# Fitting a minibinder to a universal stress protein

The surface this binder covers combines a mostly hydrophobic strand, stretches of helix and several loops. It belongs to a universal stress protein from Rhodocyclales, and the binder is a 64-residue miniprotein.

The target sequence: MNMPLLQHSERDADGRLVGLVFASGTQSPAATENSWLLAVDGSDHAWRAAAAVIRLAEAAGTEVAVQLINIQPWLAREAAENGLAQRALADTEAVRELFAKAGRACCLHVVMGEAADCILNAIGRLQPQGVVLGRRGLNAAQSLLLGSVTDKVLQQSPVPVLVVP

The starting binder: MSKKKLVLIDIDPGAEYLKVIIKNGEGFDDDDEDKYSEKAKKVIDQAIKFAKKYDIKLEIVFIN

Backbone model:
Amino acid sequence: MNMPLLQHSERDADGRLVGLVFASGTQSPAATENSWLLAVDGSDHAWRAAAAVIRLAEAAGTEVAVQLINIQPWLAREAAENGLAQRALADTEAVRELFAKAGRACCLHVVMGEAADCILNAIGRLQPQGVVLGRRGLNAAQSLLLGSVTDKVLQQSPVPVLVVP
Amino acid sequence: MSKKKLVLIDIDPGAEYLKVIIKNGEGFDDDDEDKYSEKAKKVIDQAIKFAKKYDIKLEIVFIN
Repeated sequence: MNMPLLQHSERDADGRLVGLVFASGTQSPAATENSWLLAVDGSDHAWRAAAAVIRLAEAAGTEVAVQLINIQPWLAREAAENGLAQRALADTEAVRELFAKAGRACCLHVVMGEAADCILNAIGRLQPQGVVLGRRGLNAAQSLLLGSVTDKVLQQSPVPVLVVP
Repeated sequence: MSKKKLVLIDIDPGAEYLKVIIKNGEGFDDDDEDKYSEKAKKVIDQAIKFAKKYDIKLEIVFIN
């Protein structure tokens, strides 16, 4: 139930694995222009953000999709090949269970890099109607870091930003 | 150079209200402003439906 289908592996010019796309459920997400982009890092804040956007989407109707983005640090070539998927699936397991329980399909985009830059890049590529961020991430002792990501996204996002406490 | 228009929606899960803050920003090109405005309309509509479904007080605030 919590094992989504790998849709796509992204590789650079040297064949190095740099990204993954998974789908959950039986169909592709709706058109990206009617979607929310949700950042998921395995934290309780990300779980609460997911719960909120699911309820918001349910209130809006069944045609609103949610795209997930999970951002991993830059991994060495072999580490990415052997572990990128496992790291991303572990980070997103609780959130993916929420979507499954709600009967909602979702698409998971796994990327490597700096969090704010990856989110902004995904907004440009996927053209969601808005982006959802948790207030704090996995490194709560570094709460300024999550604030820095949220602040940078708020300053540069070409779409509305929903911040869930 | 143009500044991007910001729409911030702060949903407090424990609160009895929903406040949607729409910031009118200078500096979008006309095409970018139209795209942003259309997304903002969709997001506002969803917030209204959310507030209605869960019987939450809704405030919509436009700021400069």

Every structure and binding outcome here is computed, not measured. Each design adds swaps to the baseline, meaning the best binder so far, and is compared with it.

## 1. K39Y and F50E

Would you expect K39Y with F50E to loosen the binder's hold? Yes, the predicted hold is far looser.

On the binder's helix, K39 hydrogen-bonds to the backbone of target Q127 and P128, while F50 rests against target R55, L56 and A59. The variant has no reliable pose. Losing lysine's amine or putting a charge beside leucine could each be responsible.

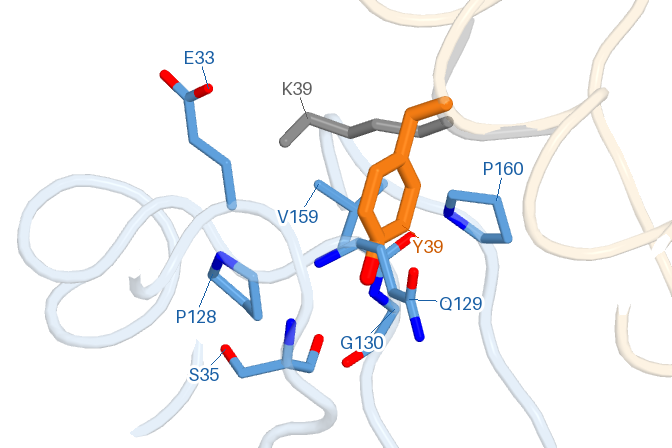
K39Y is overlaid on the earlier pose near target P128, Q129, V159 and P160, with the old side chain gray, the new one orange and target residues blue. Only one of the repeated predictions is pictured each time, with dashes for its possible hydrogen bonds; the text goes by what most predictions agree on, which may be fewer bonds.

## 2. K42R and K49A

Is the K42R and K49A variant better, worse or the same? About the same, by prediction.

Both swaps are on the helix. Arginine keeps lysine's hydrogen bond to target N34. Binder K49 leans on target A60, whereas alanine only grazes A59 and A60, so the long side chain seems dispensable. The baseline stays.

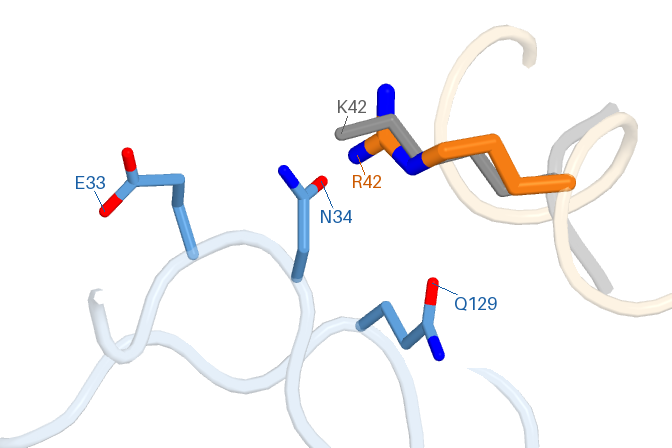
K42R is shown with target E33, N34 and Q129.

## 3. Q46E

Would you keep Q46E or drop it? Drop it; predicted binding suffers badly.

Binder Q46, on the helix, hydrogen-bonds to target W36 and Q129 and touches A60. With glutamate, no dependable pose emerges. The shape is similar, but a neutral amide becomes a charged group that cannot donate hydrogen bonds, which may suit this spot poorly.

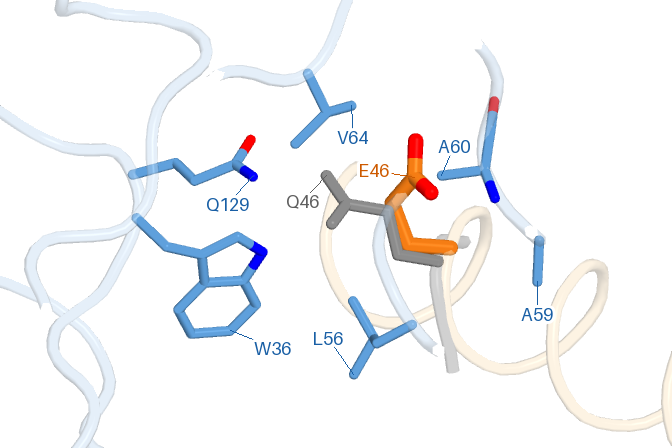
Q46E is overlaid on the earlier pose near target W36, A60 and Q129.

## 4. K39I and K42Q

Should K39I with K42Q weaken the grip? Yes, the modelled grip is far weaker.

The binder loses both lysines that reach the target's loops, K39 at Q127 and P128 and K42 at N34, and the model cannot place it convincingly. Isoleucine's side chain cannot hydrogen-bond, a plausible cause, though K42Q may share the blame.

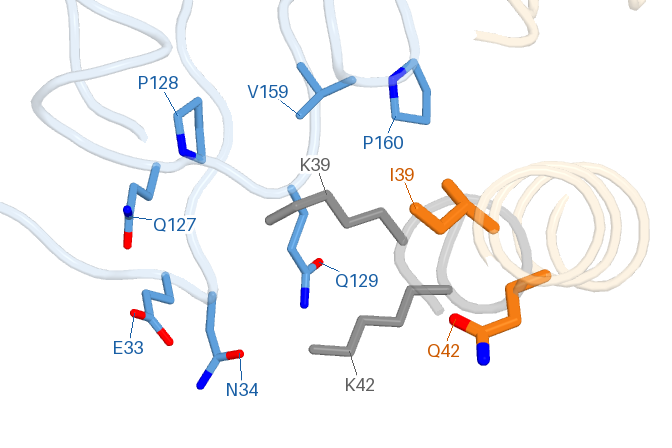
K39I and K42Q are shown with target N34, Q127, P128 and Q129.

## 5. D10Q and F50L

How does D10Q with F50L compare with the baseline? It is predicted to be far worse.

Binder D10, in a loop, only brushes target R135, V163 and P165. Leucine at 50 is still hydrophobic, but lacks the flat ring that lies against target R55, L56 and A59. That loss is a suspect, but two swaps and no trustworthy pose leave the cause open.

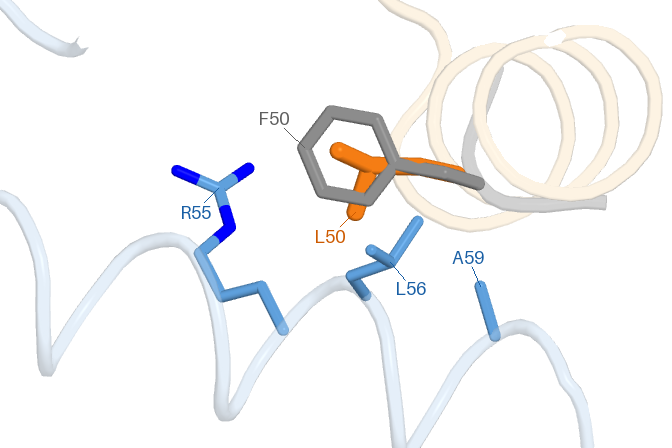
F50L is shown with target R55, L56 and A59.

## 6. F28M and K42R

Keep F28M with K42R, or drop it? Keep it; predicted binding improves.

Binder position 28 is in a loop and makes no lasting target contact with either side chain. R42 bonds to target N34 just as lysine does. The contacts don't explain the gain, but both swaps enter the baseline.

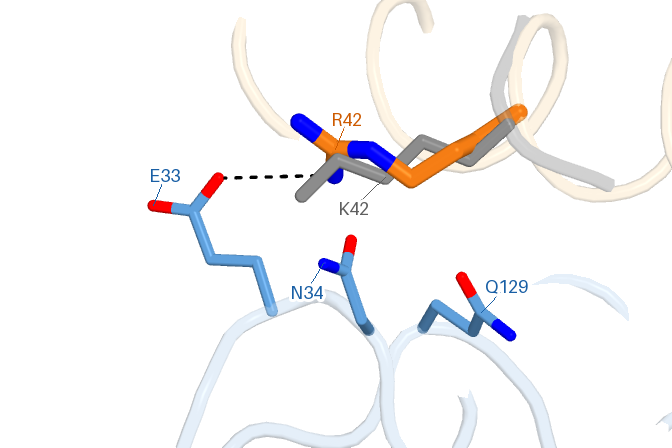
K42R is shown beside target E33, N34 and Q129.

## 7. K19L and K49A

Would you expect K19L with K49A to loosen the hold? No, the predicted hold tightens.

K19, on the binder's strand, has no stable contact. In a shifted pose, L19 pairs its backbone with target V163 and nestles against that side chain. Binder L18 and V20 now meet target L162, and I21 meets L154. On the helix, A49 touches target A59 where lysine touched A60.

Binder P13 leaves target V164 and Q46 leaves L56, but the newly engaged hydrophobic strand probably outweighs that. The credit can't be divided, and both swaps carry forward.

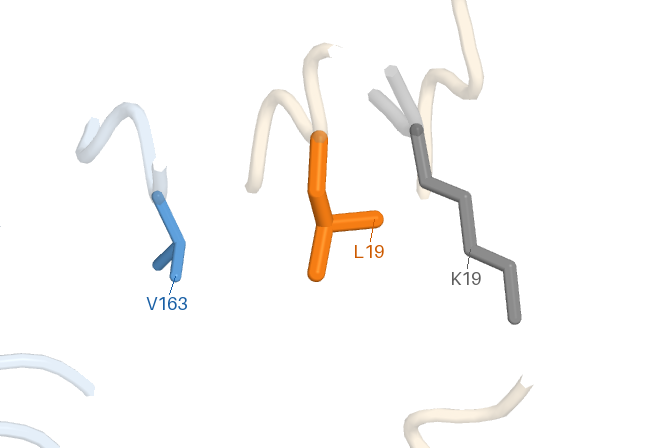
K19L is shown at target V163, with the old binder overlaid on the new pose.

## 8. F50I and K53R

Is F50I with K53R better, worse or the same? Far worse, the prediction says.

In the baseline helix, F50 lies against target R55 and L56, and K53 against A59. The variant finds no credible pose. K53R keeps its charge, so losing the ring is the likelier cause, although neither swap is tested alone.

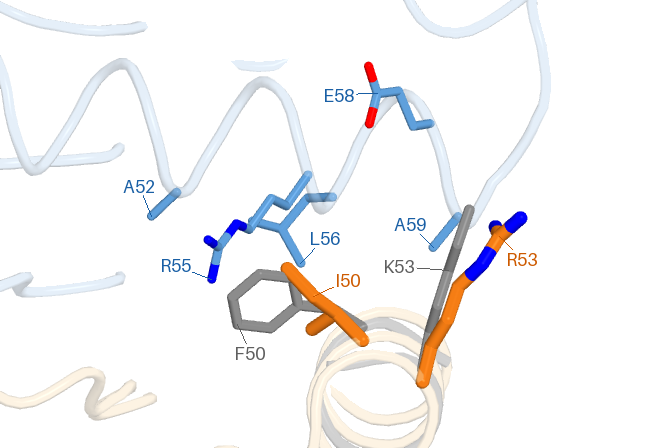
F50I and K53R are shown with target A52, R55, L56, E58 and A59.

## 9. K23N

Does K23N deserve to stay? No; computed binding suffers.

From the binder's strand, K23 hydrogen-bonds to the backbone of target Q155 and S157. Asparagine, probably too short to reach, makes no lasting contact. Binder Q46 also stops resting on target W36, and new contacts with target R135 and V161 apparently fail to compensate.

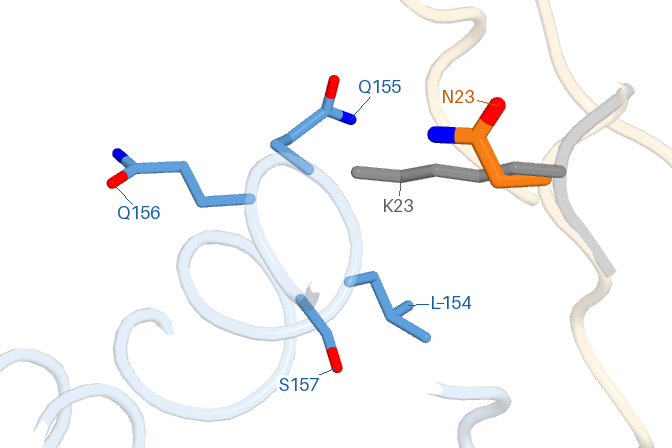
K23N is shown with target L154, Q155, Q156 and S157.

## 10. D12K and Q46E

Will D12K with Q46E loosen the hold? Yes, it loosens in the model.

Binder loop position 12 stays clear of the target either way. E46 keeps target Q129 and A60 but loses W36. The pose also shifts: binder I21 trades target L154 for P160, and L19 and V20 lose their packing against V163 and L162. Those hydrophobic losses may explain the decline.

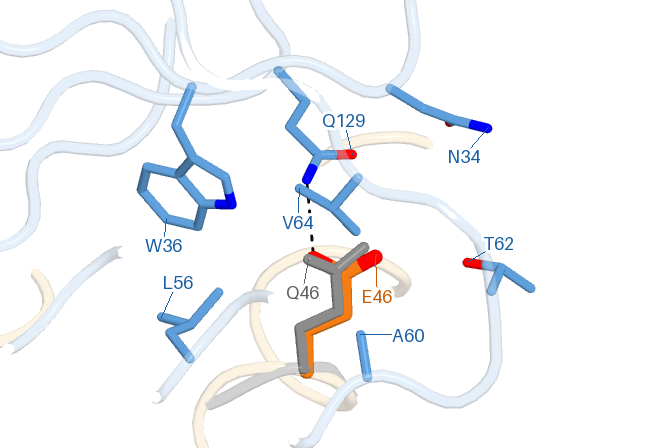
Q46E is shown with target W36, L56, A60 and Q129.

## 11. F50Y

Is F50Y better, worse or the same as the baseline? Better, by prediction.

Tyrosine keeps the ring against target R55 and L56 and also reaches A52. Its hydroxyl-tipped ring plausibly fills this partly polar helix surface more fully. The gain comes even though binder Q46 loses its hydrogen bond to target W36. F50Y joins the baseline.

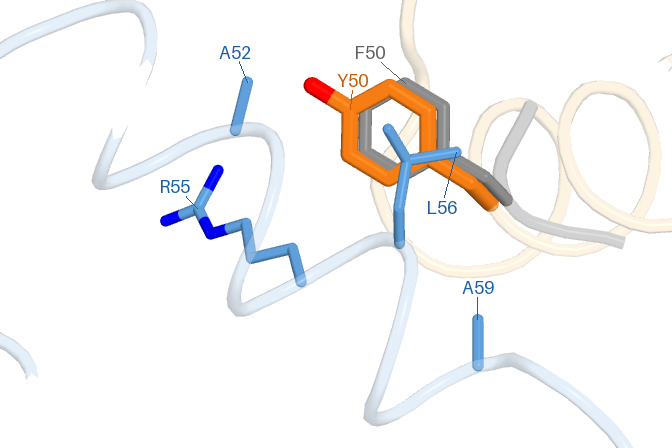
F50Y is shown with target A52, R55, L56 and A59.

## 12. D30P

Would you keep D30P or drop it? Drop it; predicted binding weakens.

Neither residue at this binder helix position holds on to the target. Elsewhere, binder Q46 regains its bond to target W36, but E16 loses its salt bridge to target R55, K23 its bond to S157, and Y36 its contact with P158. Proline's rigid backbone may disturb the binder from a distance.

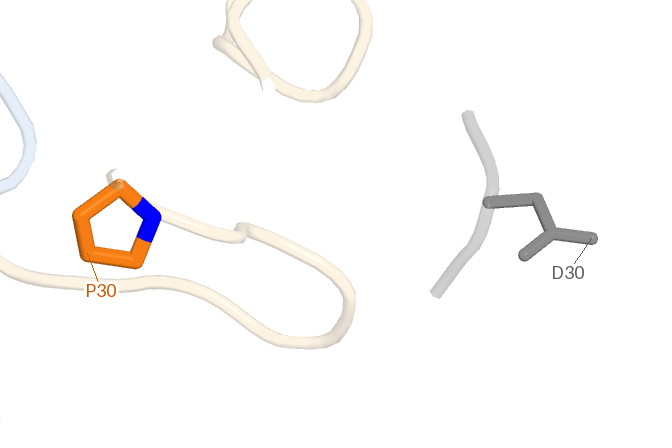
D30P is shown with the old binder overlaid on the new pose and no target residue near enough to draw.

## 13. S37D and Q46E

Would you expect S37D with Q46E to weaken the hold? Yes, the computed hold is weaker.

Binder helix position 37 has no regular target partner before or after. E46 retains target Q129 and A60 but comes away from W36, and binder R42 loses its hydrogen bond to Q129. Glutamate may be unsettling this corner, though S37D could contribute.

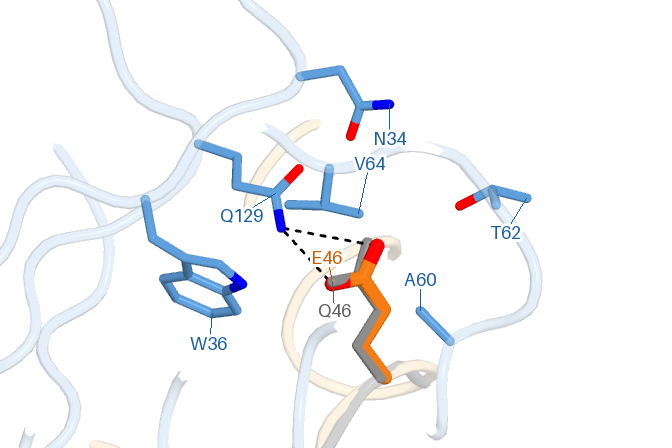
Q46E is shown with target N34, W36, A60 and Q129.

## 14. A40V and Q46E

Where does A40V with Q46E stand against the baseline? Its predicted binding is far worse.

On the binder's helix, valine at 40 only skims target P160, as alanine does, and E46 again gives up target W36. The pose moves, separating binder E16 from target R55, K23 from S157 and Y36 from P158. Valine's branching is less comfortable in a helix and may add to the trouble.

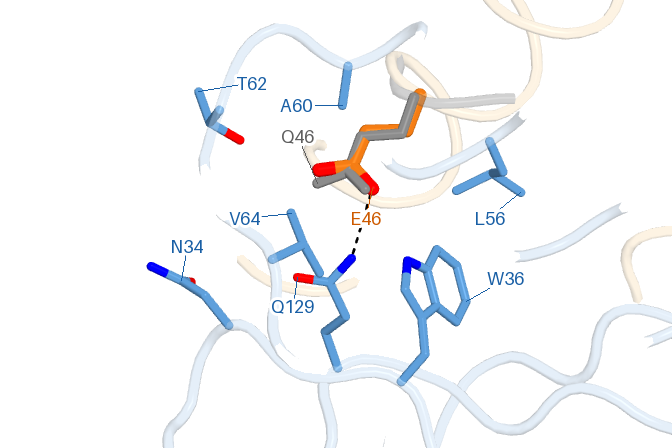
Q46E is shown amid target W36, L56, A60 and Q129.

## 15. Y17P

Keep Y17P or drop it? Either way; predicted binding hardly shifts.

Y17, on the binder's strand, lies against target P165, which proline merely grazes. As the pose adjusts, binder E16 moves its salt bridge from target R55 to R135 and picks up P165, L18 gains target V164, and A49 and K53 leave A59. Gains and losses seem to cancel, and the baseline keeps tyrosine.

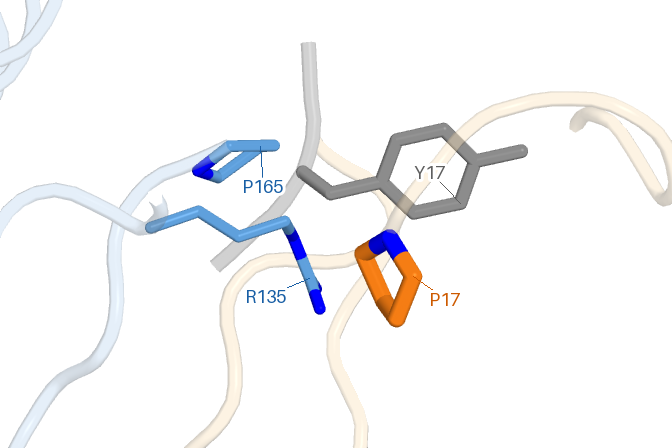
Y17P is shown with target R135 and P165.

## 16. I11L and Q46E

Should I11L with Q46E loosen the grip? No, the modelled grip is about unchanged.

In a binder loop, I11 touches target L138, whereas L11 touches P165. E46 loses target W36, while binder R42 loses Q129 and A49 loses A59. Leucine might offset these losses, but it is never tested alone. Glutamate evidently isn't costly in every setting. Neither swap is kept.

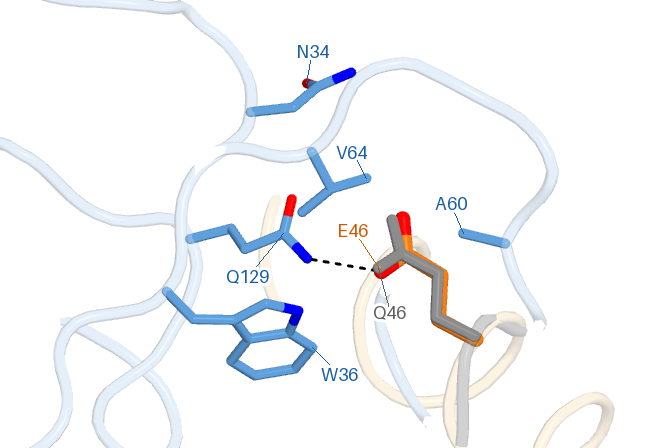
Q46E is shown beside target N34, W36, A60 and Q129.

## 17. R42K

Is R42K better, worse or the same? The prediction is about the same.

Binder R42 hydrogen-bonds to target Q129, while lysine bonds to N34 and leans on Q129. Either long, positive side chain seems to serve, hinting that F28M matters more in design 6. Arginine stays.

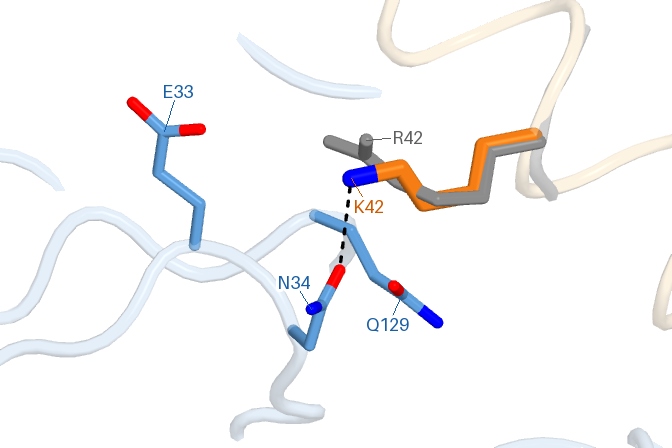
R42K is shown with target E33, N34 and Q129.

## 18. D32N and Q46E

Would you keep D32N with Q46E? Drop it; predicted binding suffers.

Binder helix position 32 makes no persistent target contact in either form. E46 holds target Q129 and A60 but not W36. Binder R42 loses target Q129, A49 loses A59, and Y54 loses its hydrogen bond to E58, suggesting a less well seated helix.

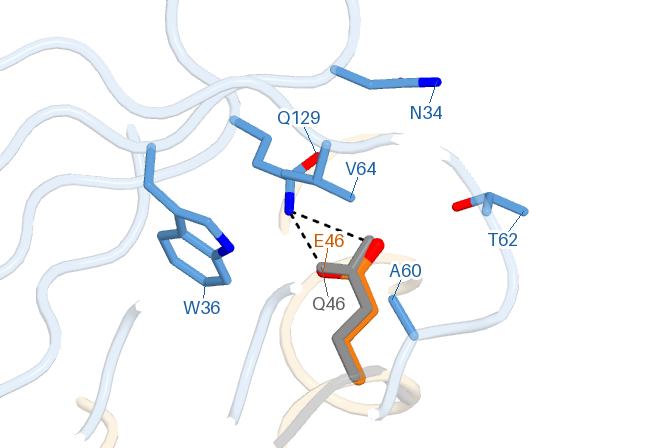
Q46E is shown near target W36, A60, V64 and Q129.

## What this target wants

The best binder is design 11, carrying K19L, F28M, K42R, K49A and F50Y. It is predicted to bind far better than the start, with a confidently modelled interface.

Its sequence: MSKKKLVLIDIDPGAEYLLVIIKNGEGMDDDDEDKYSEKAKRVIDQAIAYAKKYDIKLEIVFIN

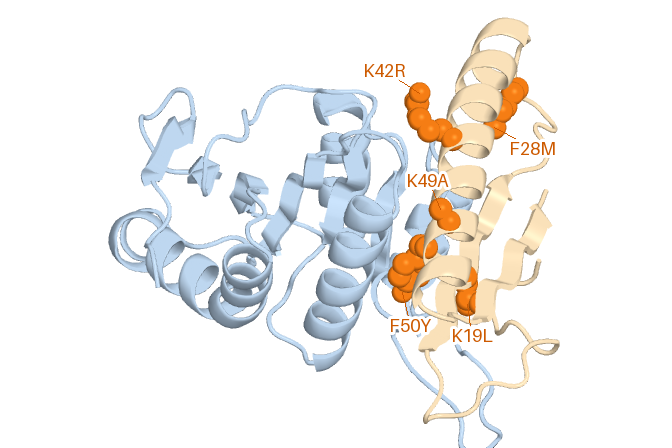
The final complex shows the target in pale blue, the binder in pale orange and the side chains changed from the start as orange spheres.

The predictions favor a hydrophobic binder strand alongside the target's own. Binder L19 and I21 pair backbones with target V163 and V161, while L18, V20 and I22 cover L162 and P160. Charged residues flank this stretch: binder E16 forms a salt bridge with target R55, and K23 reaches the backbone of Q155 and S157.

On the binder's helix, they favor an aromatic ring at 50, with tyrosine ahead of phenylalanine, against target A52, R55 and L56. Neutral glutamine suits 46, beside target W36 and Q129. Binder Y36 and V43 supply packing around target P160, and K39 bonds to the P128 backbone. Position 42 takes lysine or arginine, and alanine is enough at 49.

The predictions argue against shortening binder K23, putting proline at 30, or using glutamate at 46, which usually accompanies a decline and never a gain. Replacing K39 or removing the ring at 50 also looks risky, though those swaps are only seen alongside others.